Interviewer: What chemical problem does this site pose?

Designer: The target, a bacterial PIN domain-containing protein, presents a largely helical surface where methionines and aromatic rings lie among charged side chains. A binder must cover the greasy parts while accommodating the charges. Ours is a 66-residue minibinder with two helices. Every structure and binding effect here is a prediction, not a measurement.

Interviewer: The target sequence is: MIKVYFDNCVYNRPFDDQGNERVLIEARAFYIILKWIEDGKITSINSDALEYENGMTPDPDRRIRIKTYLAMTKAHAKFSESLAERAKEIVGLGMRGMDAVHIAMAEHENAEYFVTCDDGIIKRAKEFSEMLRVKVCSILKFLEEVMQYGEDN

The starting binder is: MSEEERLIEEIREELREAYEDFVRALGSGTPEEWVKAFNDWMSFADLAEAMIEALEELRRERERRR

The predicted pose of the binder on its target:
């Protein structure tokens, strides 16, 4: 069973400006992935960071909808001193602080994939891939991997 | 803007400030300082959620009567 952690920007993609072609494609891909989670074919992971960042969203429709996506998760990473220590190590590799917190959350729950819309996170993670415990990739790359795994392979 | 809506906006502004304090702490500081700042944000967020829900219920009740 593939375990995946989605960055907050991924959860927000369906509510971003769909007039942007990349946003539209990524939102469509995320909806396909959500159906796989609902069907139990892959497992998503929640965290304190995801919950409290979503709680700050002022649009109640967006906030509530993302909360339902977070309710589909099977695990929840809590922020702790040991998690903060790991996040600080990841910052030391060159990741920004909040991105490092999210990655540490994913590692804590033994996620295989950390999925993000941020090309900067993907680029930095590629430089340190041997030192991270998760594979960092885009929504489209993750969909590619899942379709190969879950369909015929 | 109703009184409930104004209070909700004030609570959300304070919540944003607590989050920004946590994010600033991530730029420097020790893991202990990060945990404290996160706990402060998390504690206020839990309280804010409860207060906003109560204010939303009061606004819905007033609209229902009117």

Each mutant is built on, and compared with, the incumbent, the best design so far. Take binder Arg12 to Phe, Pro31 to Val and Asn39 to Ala. Arg12 sits in the first helix near the target's like-charged Arg63. In the second, Pro31 touches target Ala84, Glu85 and Lys88, while Asn39 has no steady contact. Is this affinity-enhancing, affinity-reducing or neutral?

Designer: Affinity-enhancing, as predicted, and it becomes the incumbent. Phe12 lies against target Met56, Thr57 and Pro58, Val31 keeps Glu85 and Lys88, and Ala39 stays uninvolved. Trading charge repulsion for nonpolar packing plausibly helps, though no mutation can be credited individually.

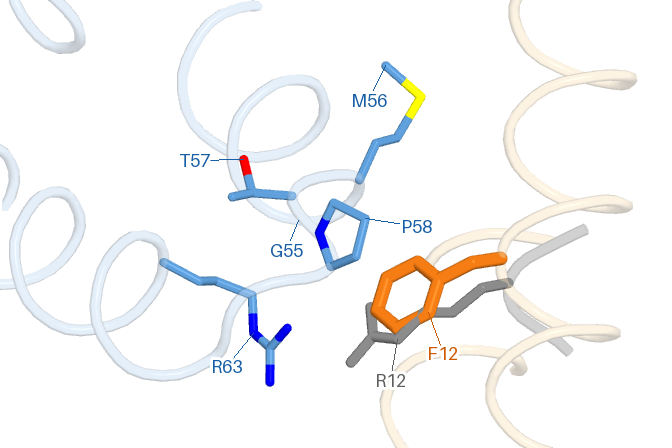
Arg12 to Phe, with the old side chain gray, the new one orange, and target Met56, Thr57, Pro58 and Arg63 blue. Only one of the repeated predictions is pictured each time, with dashes for its possible hydrogen bonds; the discussion ignores those that don't recur across predictions.

Interviewer: Binder Met42, in the second helix, rests against target Asp48 and Tyr52. Should I expect Met42 to Lys to leave binding intact, or change it?

Designer: Expect a change for the better, so Lys42 is carried forward. It packs against Tyr52, while binder Val31 picks up target Ala84 and binder Phe38 picks up Tyr52. Lysine's hydrocarbon stem can cover a ring, and its charge may suit this acidic neighbourhood, although no salt bridge appears.

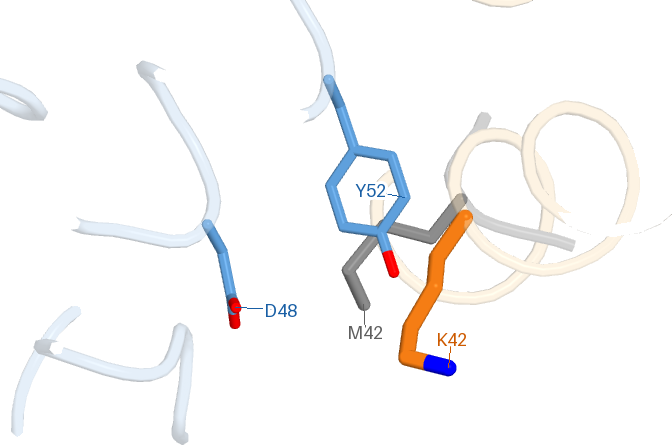
Met42 to Lys beside target Asp48 and Tyr52.

Interviewer: Ser28, at the end of the binder's first helix, has no lasting target contact. Does Ser28 to Thr make the binder stickier?

Designer: No, about equally sticky in the model, so serine stays. Threonine also misses the target, presumably leaving its extra methyl nothing to cover.

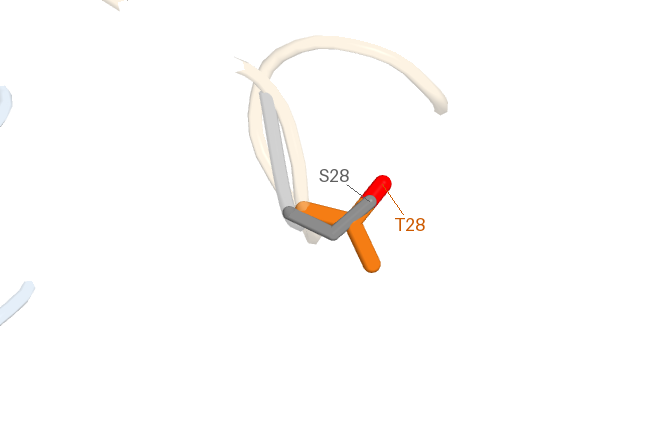
Ser28 to Thr, with no target residue close enough to draw.

Interviewer: Consider Phe22 to Tyr, Val31 to Leu and Phe38 to Gly. First-helix Phe22 touches target Phe79 and Met98; Val31 touches Ala84 and Glu85; second-helix Phe38 touches Asp48, Tyr52 and Phe79. Does this favour or disfavour binding?

Designer: It strongly disfavours predicted binding. No reliable bound arrangement emerges, so I have no new contacts to describe. Glycine removes a central ring and tends to destabilise helices, but the other mutations may contribute.

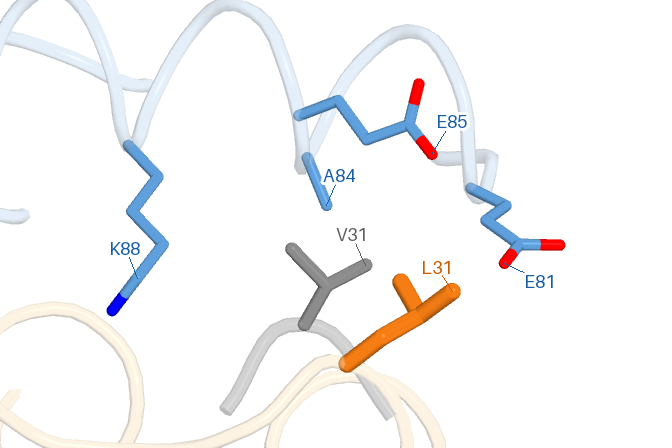
Val31 to Leu, overlaid on the earlier design's pose, near target Glu81, Ala84, Glu85 and Lys88.

Interviewer: Binder Tyr19, in the first helix, hydrogen-bonds to target Glu53 and contacts Met56 and Met98. Ala45, in the second, touches target Tyr52. How do Tyr19 to Phe and Ala45 to Ile alter the interaction?

Designer: The predicted interaction is greatly diminished, and the binder's placement becomes uncertain. Phenylalanine lacks the hydroxyl for that hydrogen bond, and isoleucine may crowd Tyr52. Either could be responsible.

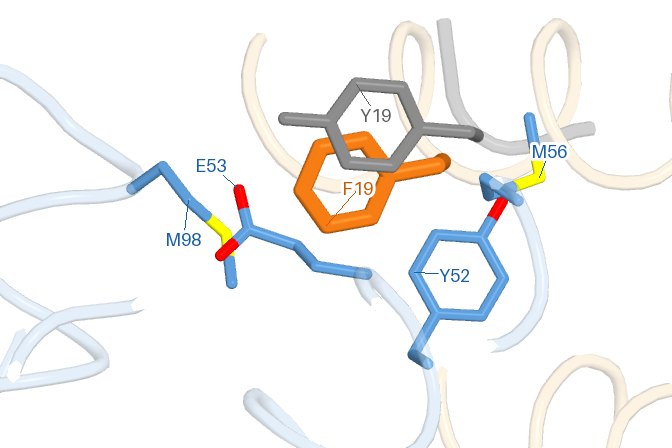
Tyr19 to Phe among target Tyr52, Glu53, Met56 and Met98.

Interviewer: Classify Phe38 to Ile with Trp41 to Met. Phe38 spans target Asp48, Tyr52 and Phe79, and Trp41, a turn along the helix, covers Tyr52, Glu53, Met56 and Met98.

Designer: Sharply affinity-reducing in the prediction, with no dependable docking. Both replacements are hydrophobic, which suggests that greasiness cannot substitute for the size and flat shape of at least one of these rings.

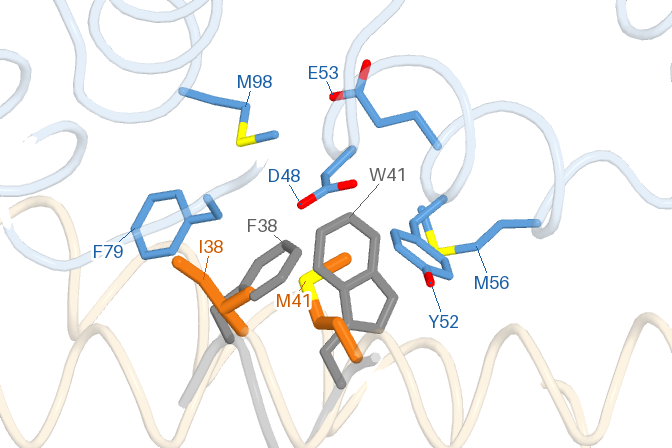
Trp41 to Met and Phe38 to Ile, overlaid on the earlier pose, with target Asp48, Tyr52, Glu53, Met56, Phe79 and Met98.

Interviewer: Binder Phe12 sits on target Met56, Thr57 and Pro58. Should I expect Phe12 to Trp to change binding?

Designer: Expect it to leave binding essentially intact, so Phe12 remains. Tryptophan also reaches target Gly55 and Arg63. However, binder Tyr19 loses Met98, Phe38 loses Tyr52, and binder Glu56 loses its salt bridge to target Arg63. The gains and losses may cancel.

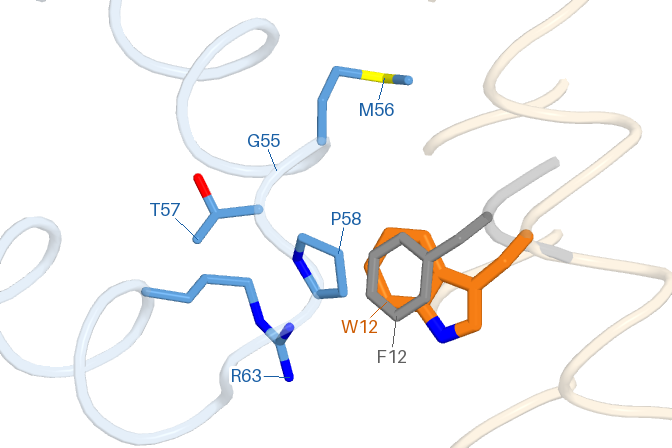
Phe12 to Trp against target Gly55, Met56, Thr57, Pro58 and Arg63.

Interviewer: Take Tyr19 to Phe, Phe22 to Gly and Phe38 to Lys. The originals engage target Glu53, Met56 and Met98; Phe79 and Met98; and Asp48, Tyr52 and Phe79, respectively. Is this mutant stickier?

Designer: No, it is predicted to be far less sticky, and finds no convincing position. It discards a hydroxyl and two rings while bringing a charge toward nonpolar surface. I cannot separate those costs.

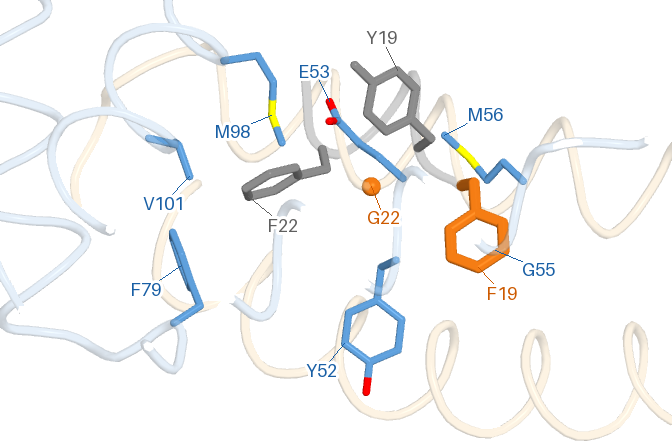
Tyr19 to Phe and Phe22 to Gly, overlaid on the earlier pose, near target Glu53, Met56, Phe79 and Met98.

Interviewer: Comment on Phe38 to Met alone, replacing the ring that meets target Asp48, Tyr52 and Phe79.

Designer: It heavily disfavours computed binding, leaving no trustworthy complex. This isolates position 38. A flexible hydrophobic chain apparently cannot replace a rigid ring between the target's aromatics, and losing that ring could explain the other mutants that alter it.

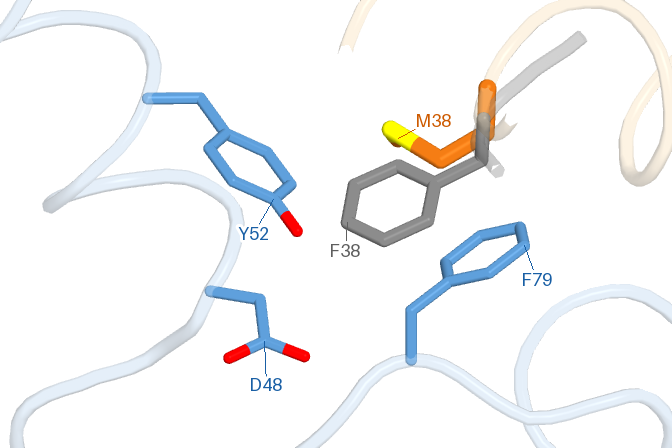
Phe38 to Met beside target Asp48, Tyr52 and Phe79.

Interviewer: Binder Ala45 lies against target Tyr52. How does Ala45 to Trp alter the interaction?

Designer: The modelled interaction is severely diminished, with no well-defined binding mode. The helix probably approaches too closely here for a bulky side chain. That would also fit the mutant containing Ile45, although it lacks the Tyr19 hydroxyl too.

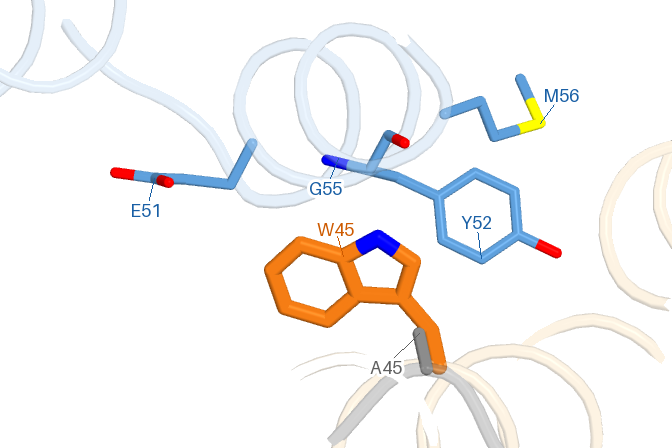
Ala45 to Trp near target Glu51, Tyr52, Gly55 and Met56.

Interviewer: Ala39, in the binder's second helix, makes no consistent target contact. Classify Ala39 to Ser.

Designer: Neutral by prediction, and alanine stays. Serine does not engage the target either, so this small change probably goes unfelt at the interface.

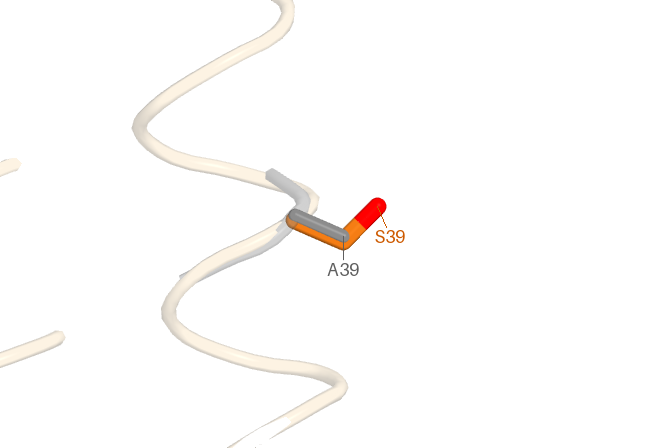
Ala39 to Ser, with no target residue within drawing range.

Interviewer: What should I expect from Phe12 to Ala, Tyr19 to Leu and Glu32 to Met? Phe12 covers target Met56, Thr57 and Pro58. Tyr19 bonds to Glu53 and touches Met56 and Met98. Second-helix Glu32 has no steady partner.

Designer: Expect a large change for the worse, with the docking unresolved. I suspect the reduced cover over target Met56 and the missing hydrogen bond more than Met32, but none is isolated.

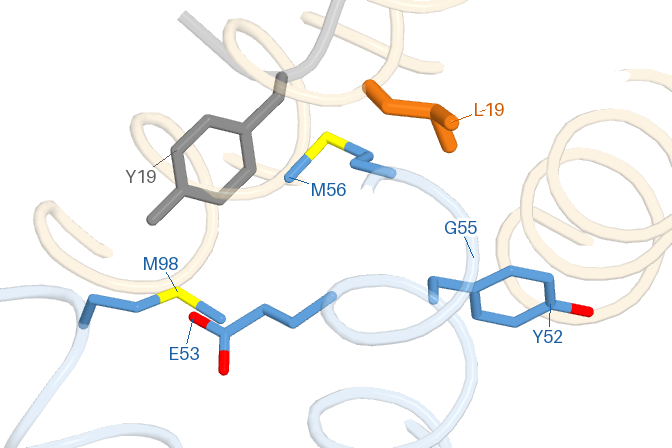
Tyr19 to Leu, overlaid on the earlier pose, among target Tyr52, Glu53, Met56 and Met98.

Interviewer: Do Val31 to Lys, Phe38 to Glu and Asp46 to Phe make the binder stickier? Val31 touches target Ala84 and Glu85, and Phe38 touches Asp48, Tyr52 and Phe79. Second-helix Asp46 packs against and hydrogen-bonds to Tyr52.

Designer: No, much less sticky in the model, which cannot place it reliably. Glu38 replaces the ring with an acid near target Asp48, and Phe46 cannot make aspartate's side-chain hydrogen bond. The change at 38 may suffice, so we learn little about the others.

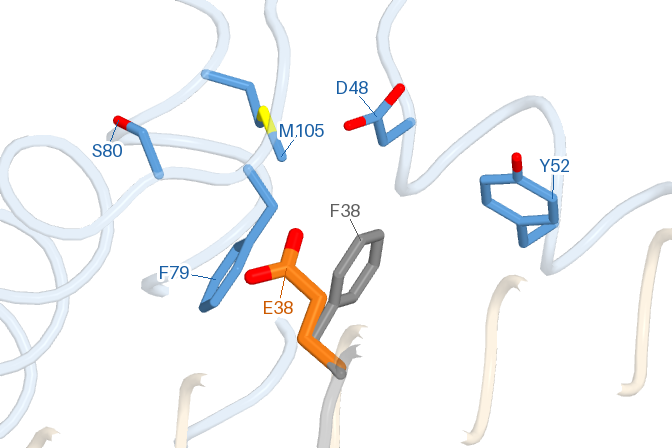
Phe38 to Glu, overlaid on the earlier pose, near target Asp48, Tyr52 and Phe79.

Interviewer: Comment on Gly29 to Glu, Phe38 to His and Glu49 to Tyr. Gly29, in the binder's loop, makes a backbone hydrogen bond to target Lys88. Phe38 contacts Asp48, Tyr52 and Phe79, and second-helix Glu49 forms a salt bridge with target Lys67.

Designer: They markedly disfavour predicted binding, and no credible pose results. Histidine is smaller and more polar than phenylalanine, tyrosine cannot form the salt bridge, and replacing glycine may strain the loop. Any could matter.

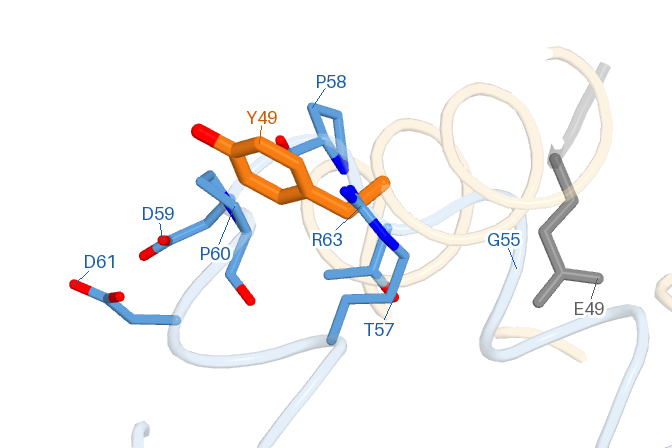
Glu49 to Tyr, overlaid on the earlier pose, near target Thr57, Pro58, Asp59, Pro60 and Arg63.

Interviewer: How do Phe22 to Leu, Glu32 to Phe and Lys42 to Leu alter the interaction? Phe22 meets target Phe79 and Met98, Glu32 has no regular contact, and Lys42 lies on Tyr52.

Designer: The computed interaction is greatly diminished, with the bound geometry uncertain. Leu22 may underfill the space beside Phe79, and Leu42 removes a lysine that improves the prediction on its own. Their shares, and that of Phe32, are unknown.

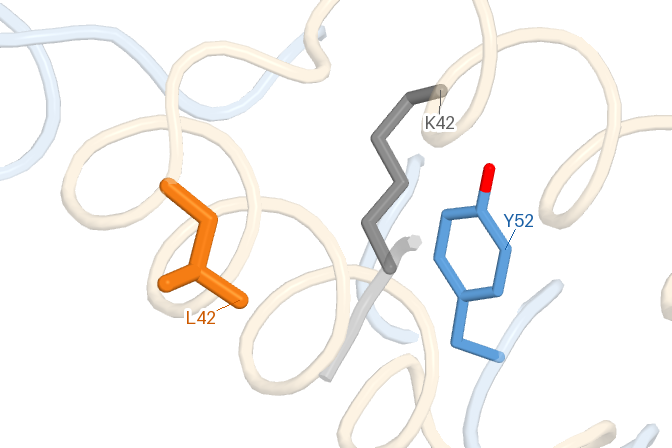
Lys42 to Leu, overlaid on the earlier pose, beside target Tyr52.

Interviewer: Classify Gly27 to Glu with Trp34 to Ile. Gly27, late in the binder's first helix, has no stable contact. Trp34, in the second, packs against target Ala84, Ala87 and Lys88.

Designer: Affinity-enhancing, as modelled, making this the incumbent. Glu27 only grazes target Gly97, while Ile34 contacts Phe79, Ala84 and Lys88. Binder Phe22 gains target Val101 and binder Val23 gains Met98, though Val31 loses Ala84. The smaller residue may let the first helix settle closer, and glutamate may stabilise that helix, but their effects are not separated.

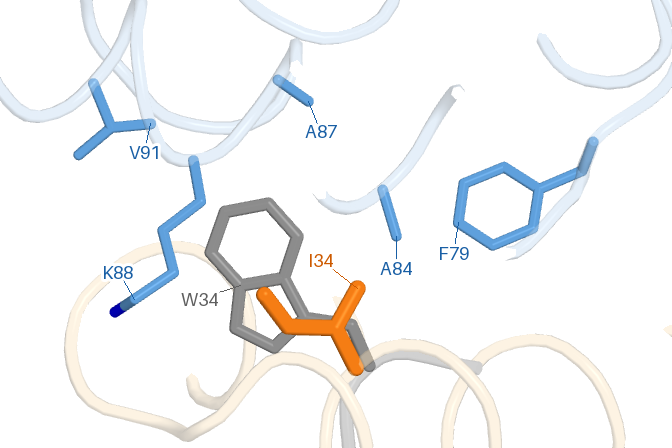
Trp34 to Ile among target Phe79, Ala84, Ala87, Lys88 and Val91.

Interviewer: Which design is best overall?

Designer: That one, carrying Phe12, Glu27, Val31, Ile34, Ala39 and Lys42. It is predicted to bind far better than the start, with a confidently modelled interface.

Its sequence is: MSEEERLIEEIFEELREAYEDFVRALESGTVEEIVKAFADWKSFADLAEAMIEALEELRRERERRR

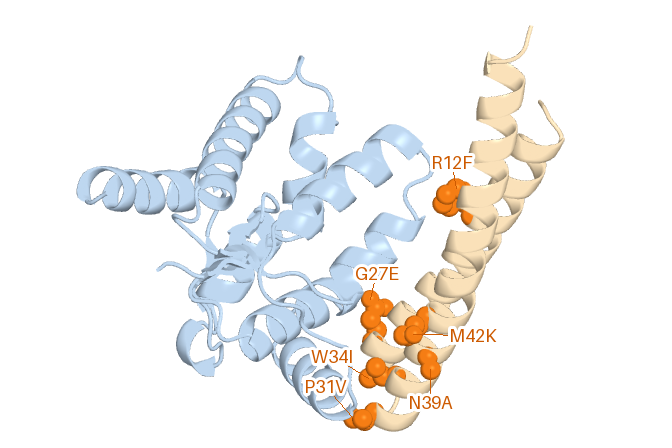
The final complex, with the target pale blue, the binder pale orange, and side chains that differ from the start as orange spheres.

Interviewer: So what does this target want from a binder?

Designer: The predictions favour a hydrophobic face with carefully matched shapes. The clearest preferences are phenylalanine at binder position 38, against target Tyr52 and Phe79, a small residue at 45, and lysine over methionine at 42. Either phenylalanine or tryptophan suits position 12, by the target's Met56 to Pro58 stretch.

Binder Tyr19 and Trp41 cover target Glu53 and Met56, Phe22 and Leu26 cover Met98 and Val101, and isoleucine fits at 34. Polar links join binder Tyr19 to target Glu53, Asp46 to Tyr52, Glu49 to Lys67, Glu56 to Arg63, and the Gly29 backbone to Lys88. None of these binder residues is changed alone, so their individual importance is less certain.

The predictions argue against replacing Phe38, adding bulk at 45, or stripping several central rings or polar links together. Small changes at 28 and 39, off the interface, appear to offer nothing.